The target was an SMI1/KNR4 family (SUKH-1) protein from Oceanospirillales.

Target sequence: MNKEFREYLELHINELYSLEGKSFKTRIFSSLEKAIPDSTLEITEVFTSDELEQVWKNFDSHTSELGIAPIAEFYGNMVLCLGHERNNFGKVYYFDFDFGCIGLCDSLSEFSAHVQEG

Starting binder sequence: MTDKEMKEAIERFVKNFGINLRVFAATRAVKKGGPITEEELRELADRNAKRSAKGIIEAYGLEPGSDDVKLLLSLMSEAEEIVFNEVVKEMN

A model of the two together, with the target as the first chain:
Amino acid sequence: MNKEFREYLELHINELYSLEGKSFKTRIFSSLEKAIPDSTLEITEVFTSDELEQVWKNFDSHTSELGIAPIAEFYGNMVLCLGHERNNFGKVYYFDFDFGCIGLCDSLSEFSAHVQEG
Amino acid sequence: MTDKEMKEAIERFVKNFGINLRVFAATRAVKKGGPITEEELRELADRNAKRSAKGIIEAYGLEPGSDDVKLLLSLMSEAEEIVFNEVVKEMN
């Protein structure tokens, strides 16, 4: 992962951690509601800086072509991802191995605002 | 739901499910600092198979209790056990 993306994560890490344990209805993101069978998701874990490199390696064969990187987990390898390439930098995605990659919104701050508002 | 569609749905489930279990095991071990247990893997496997079945039922508009749903659930249960056992074998 490049230096610019790592710096971006460092700037937003506290906002990420504030989301841990939060639940939200998938309908707050229409793209997500249409794509997956779940009506509610819980952010069970935000990956720590010590974990990220290995987590990225574990997902790399499936997420690298998409230009996304996992940053937090819903249960069961359903992951919240950020875009880290020029064309999608900072955009927020849902990813899982059954239903694929689904764009949620344009920034982590936007994602956080939607989740906090409920 | 046609026989071909059912076969393709099961094949896709088997492929994706195997990947999901292996990545989950590797990722959970990072957090735990050591290998996950067979029980933890079973919990994911059961939840993921149920979730995948729900997705297929909804995508094809299948009626609860129909013969198609009964067949789908039976085939997915068999596939779940086969793939789960292969992943457990790899962990050992």

All structures and binding outcomes here came from computational prediction rather than measurement.

## Candidate 1

The F24I/R47P/R51Q/E58G mutant looked like a large step backward in predicted binding. Arg51, in the binder's second helix, had formed salt bridges with target Asp38 and Asp96 and a hydrogen bond with Tyr94. Of these partners, glutamine kept only Asp38. Losing the charge probably hurt, as might placing proline and glycine in a helix. The starting design remained the template.

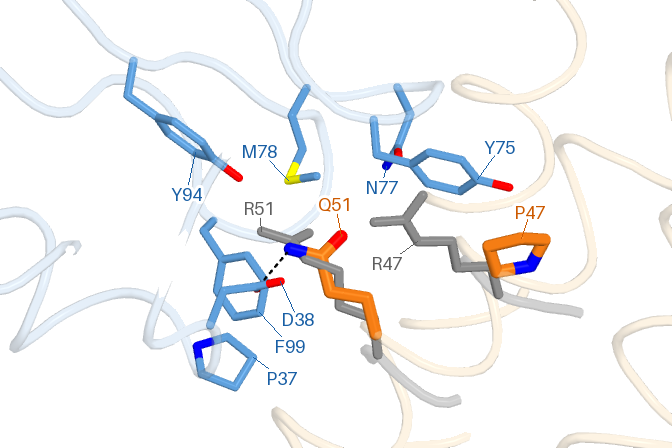
R51Q and R47P near target Asp38, Tyr75 and Tyr94, with old side chains gray, new ones orange and target residues blue. Throughout, dashed lines are the polar contacts of just the one model drawn; the description keeps to bonds found in a majority of the models.

## Candidate 2

When N20I/V23I/V30E/E43L was modeled, the complex was greatly destabilized. In the binder's first helix, Ile20 lost the hydrogen bonds Asn20 had made to target Asn77, and Ile23 also lost touch with that residue. Glu30 gave up valine's contact with target Glu51, plausibly through charge repulsion.

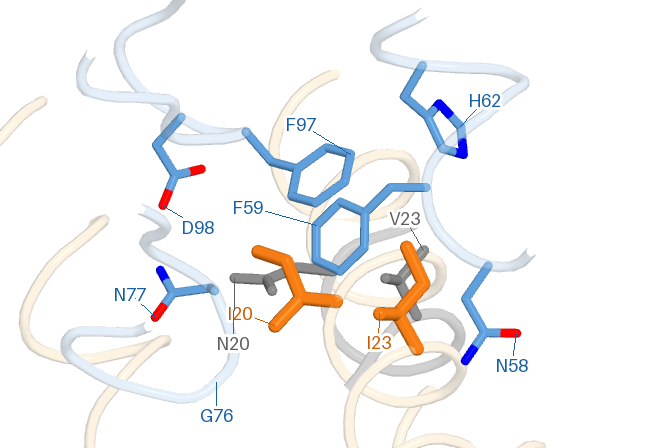
V23I and N20I near target Phe59, Asn77 and Phe97.

## Candidate 3

Introducing F17L/F24M/R47E/R51H was predicted to leave binding about the same. The binder's His51 hydrogen-bonded to target Asp38 and Asp96, perhaps partly replacing the salt bridges, while Met24 reached target Phe59 and Glu73. The template stayed unchanged.

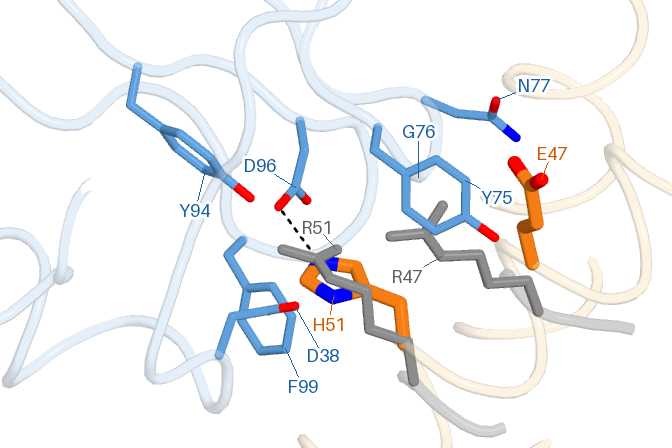
R51H and R47E near target Asp38, Tyr75 and Asp96.

## Candidate 4

Compared with the template, the binder carrying A26S/E43R showed a loss of predicted affinity. Binder Ala26 had made a backbone hydrogen bond to target Asn58, which serine only grazed. Arg43 had no lasting target contact, so the missing bond was the most visible possible cause.

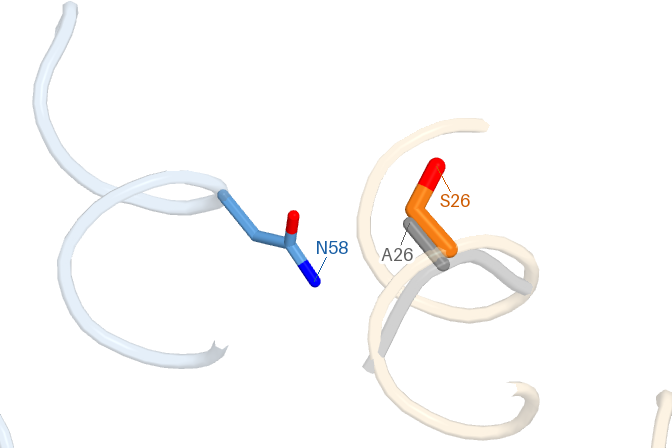
A26S beside target Asn58.

## Candidate 5

The R28Q/R47F mutant looked like an improvement in predicted binding. Gln28, in the binder's first helix, gained a hydrogen bond to target Glu73. In the second helix, Phe47 kept arginine's contact with target Tyr75 and added Met78, both suitable neighbors for an aromatic ring. Either substitution could have helped, and this candidate became the template.

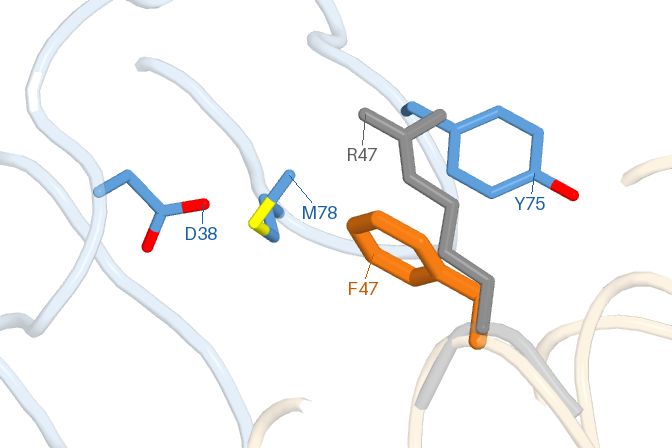
R47F near target Asp38, Tyr75 and Met78.

## Candidate 6

Modeling V23L/V30H greatly destabilized the complex. The binder's Leu23 still lay against target Asn58, Phe59 and Phe97, but His30 lost target Glu51. Hydrogen bonds from binder Ala26 and Gln28 also disappeared, suggesting that the larger side chains disturbed how the first helix sat.

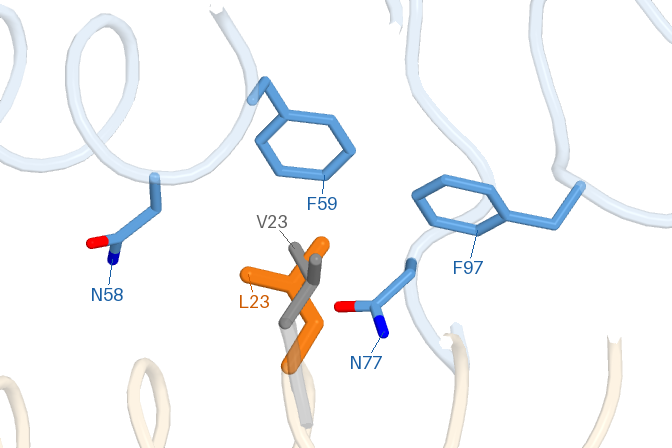
V23L among target Asn58, Phe59, Asn77 and Phe97.

## Candidate 7

With F24L/V30Y/E43F/R51Y introduced, binding was predicted to weaken sharply. The binder could not be placed reliably, leaving no new contacts to interpret. Removing its Arg51 salt bridges and enlarging Val30 were both plausible causes.

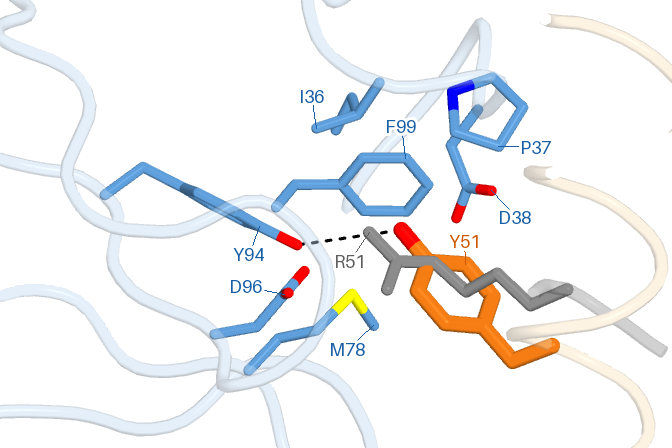
R51Y near target Asp38, Tyr94 and Asp96.

## Candidate 8

Relative to the template, N16A/F24E/S52M/G55S brought a large loss of predicted affinity. The binder's Glu24 sat near target Glu73, pairing like charges. Ala16 lost a hydrogen bond to the backbone of target Phe97, and Met52 lost one to Asp98. New contacts from Met52 and Ser55 to target Phe99 apparently did not compensate.

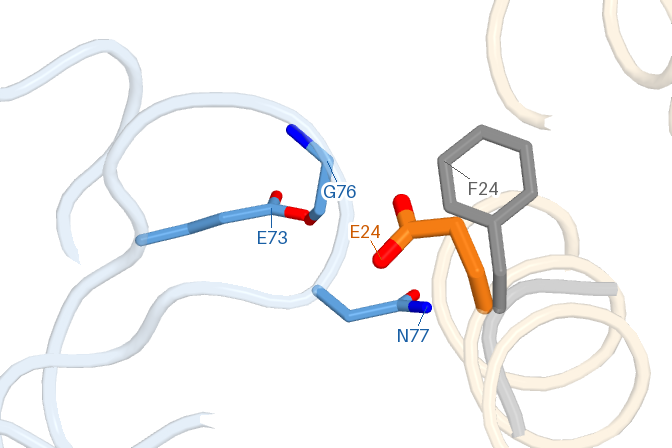
F24E near target Glu73, Gly76 and Asn77.

## Candidate 9

The F24Y/R51Y mutant looked like a major setback in predicted binding, again without a trustworthy bound arrangement. It shared R51Y with candidate 7, hinting that a bulky neutral ring suited target Asp38 and Asp96 poorly.

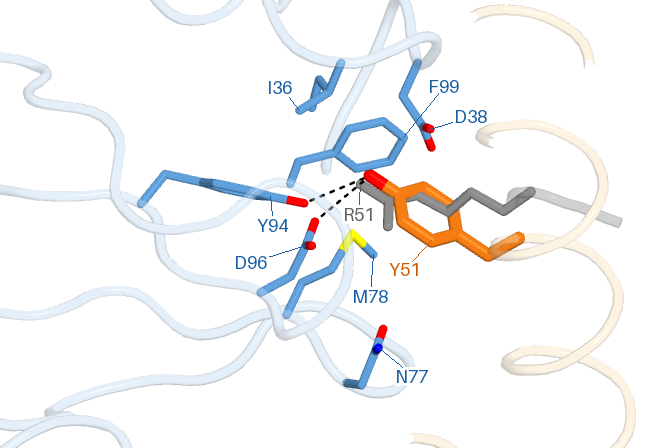
R51Y near target Asp38, Met78 and Asp96.

## Candidate 10

When K31V/T37S/N48K/G65N was modeled, the complex was stabilized. Asn48, in the binder's second helix, had been making no consistent contact. Lysine there formed a salt bridge with target Asp98 and a hydrogen bond to the Gly76 backbone. Binder Val31 traded lysine's salt bridges with target Glu45 and Glu73 for close contact with Glu45 and Phe47. The loop substitutions at 37 and 65 lay off the interface, so the gain probably came from positions 31 or 48. All four entered the template.

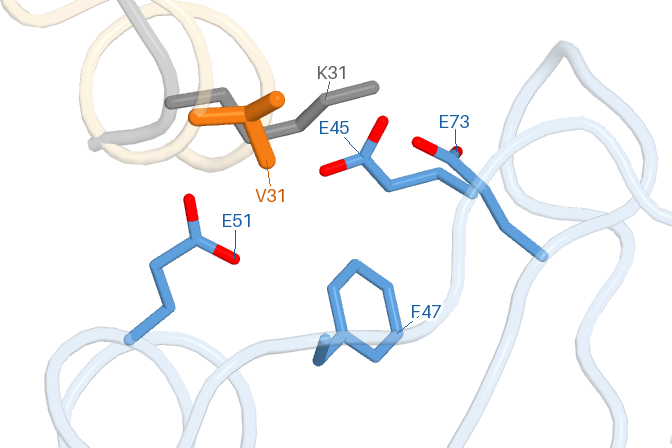
K31V near target Glu45, Phe47 and Glu73.

## Candidate 11

Adding V23I/F24R was predicted to weaken binding. The binder's Arg24 gained a salt bridge with target Glu73 but gave up contact with Tyr75 and Gly76, along with a backbone hydrogen bond to Asn77. Binder Gln28 lost its bond to Glu73, so arginine may simply have displaced it. Ile23 again lost target Asn77.

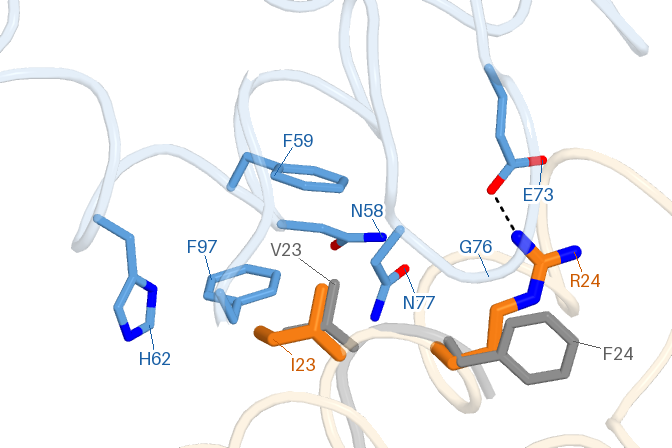
V23I and F24R near target Phe59, Glu73 and Asn77.

## Candidate 12

Against the template, the binder carrying N16S/F17L showed a gain in predicted affinity. In its first helix, Ser16 hydrogen-bonded to target Asp98, whereas asparagine had bonded to the Phe97 backbone. A hydroxyl suits a carboxylate, though binder Leu17, away from the target, could have contributed indirectly. Both substitutions were carried forward.

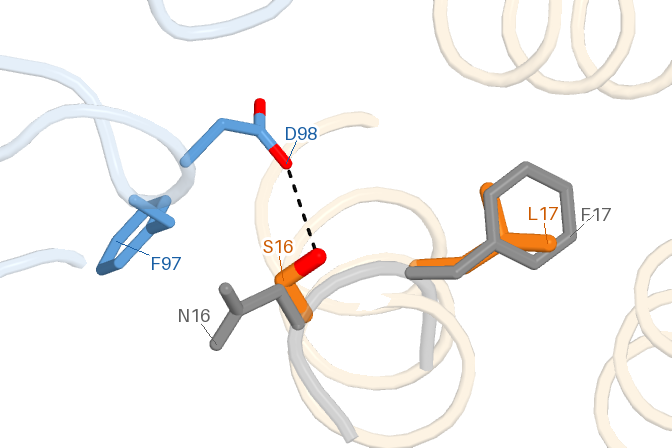
N16S and F17L with target Phe97 and Asp98.

## Candidate 13

The F24Y/S52A mutant looked like a wash in predicted binding. Binder Tyr24 lay against target Gly76 and Asn77, though no longer Tyr75, and Ala52 gave up only a faint contact with target Asp98. Tolerance of tyrosine here pointed further toward R51Y as the problem in candidate 9. The template was retained.

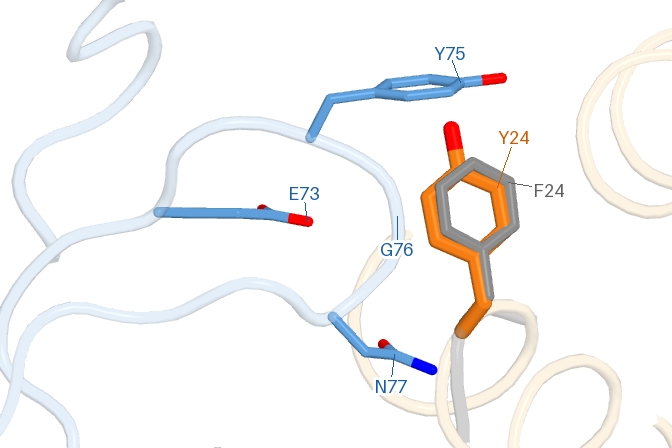
F24Y near target Tyr75, Gly76 and Asn77.

## Candidate 14

With A26S/E43D modeled, the complex was essentially unaffected. Binder Ser26 hydrogen-bonded to target Asn58, which alanine only brushed in this template, and Asp43 remained marginal to target Tyr75. Unlike in candidate 4, position 26 had no bond to lose, but the new one brought no evident benefit. Neither substitution was kept.

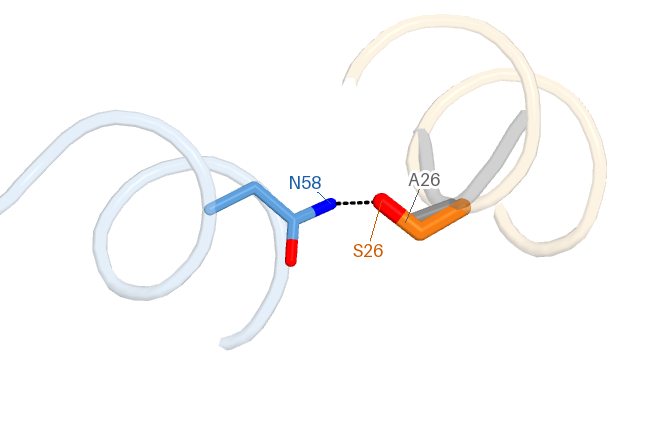
A26S next to target Asn58.

## Candidate 15

Introducing V23K/R51L was predicted to weaken binding drastically, and no reliable complex emerged. Lysine would put a charge where binder Val23 had nestled against target Phe59 and Phe97. Leucine could not replace Arg51's salt bridges, which by now included target Asp98. Either mismatch might have sufficed.

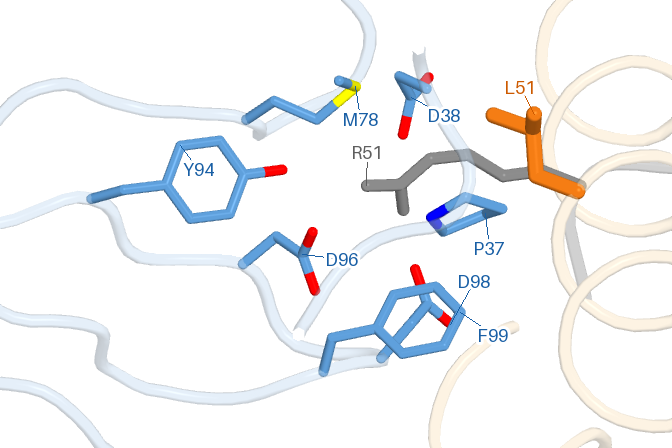
R51L, laid onto the template's pose, near target Asp38, Asp96 and Asp98.

## Candidate 16

Compared with the template, S16L/R51M showed a loss of predicted affinity. Binder Leu16 touched target Asp98 without serine's hydrogen bond. Met51 contacted only target Pro37, abandoning the aspartates and Tyr94. Both substitutions put nonpolar side chains where polar ones had engaged acidic residues, which likely explained the decline.

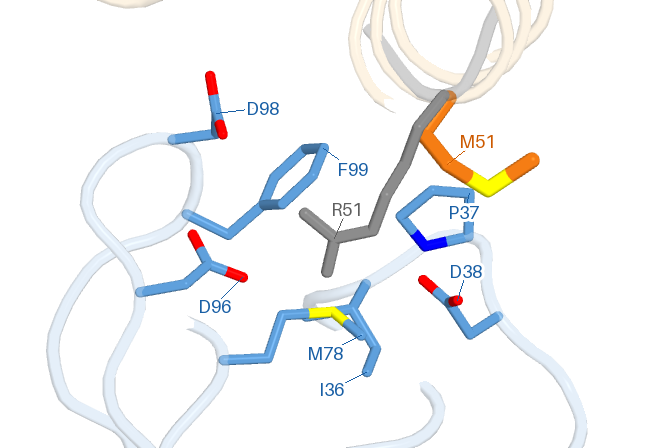
R51M near target Pro37, Asp38, Asp96 and Asp98.

## The resulting design

Candidate 12 was the best overall, combining N16S/F17L/R28Q/K31V/T37S/R47F/N48K/G65N. Its predicted binding was far better than the starting design's, and its interface was modeled with confidence.

Final binder sequence: MTDKEMKEAIERFVKSLGINLRVFAATQAVVKGGPISEEELRELADFKAKRSAKGIIEAYGLEPNSDDVKLLLSLMSEAEEIVFNEVVKEMN

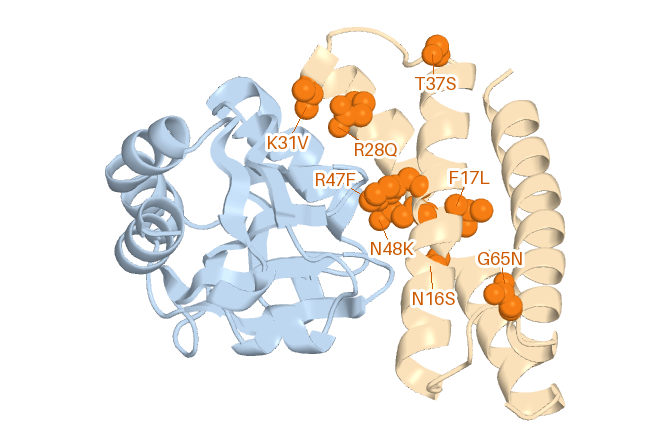
The final complex, with the target pale blue, the binder pale orange and side chains differing from the start as orange spheres.

## What the target wanted

The predictions favored two binder helices pairing nonpolar contacts with positive charges and hydrogen-bond donors, although no substitution was tested alone.

On the second helix, they favored Arg51 against target Asp38, Asp96, Asp98 and Tyr94, with Lys48 engaging Asp98 and Gly76. Histidine was the only replacement at 51 seen without a predicted loss. The best design also set binder Phe47 against target Tyr75 and Met78, with Leu44 and Lys54 contacting target Gly76 and Pro37, respectively.

On the first helix, they favored compact valines: Val23 against target Phe59 and Phe97, Val30 against Glu51 and Gln54, and Val31 against Glu45 and Phe47. Binder Ile19 added contact with target His62 and Phe97, while position 24 accommodated phenylalanine, tyrosine or methionine. Neutral polar side chains supplied hydrogen bonds, from Ser16 to target Asp98, Asn20 to Asn77 and Asp98, Thr27 to Asn58, and Gln28 to Glu73.

The predictions argued against larger or charged residues at binder positions 23 and 30, either charge at 24, nonpolar residues at 16 and 20, and glutamine, tyrosine, leucine or methionine at 51.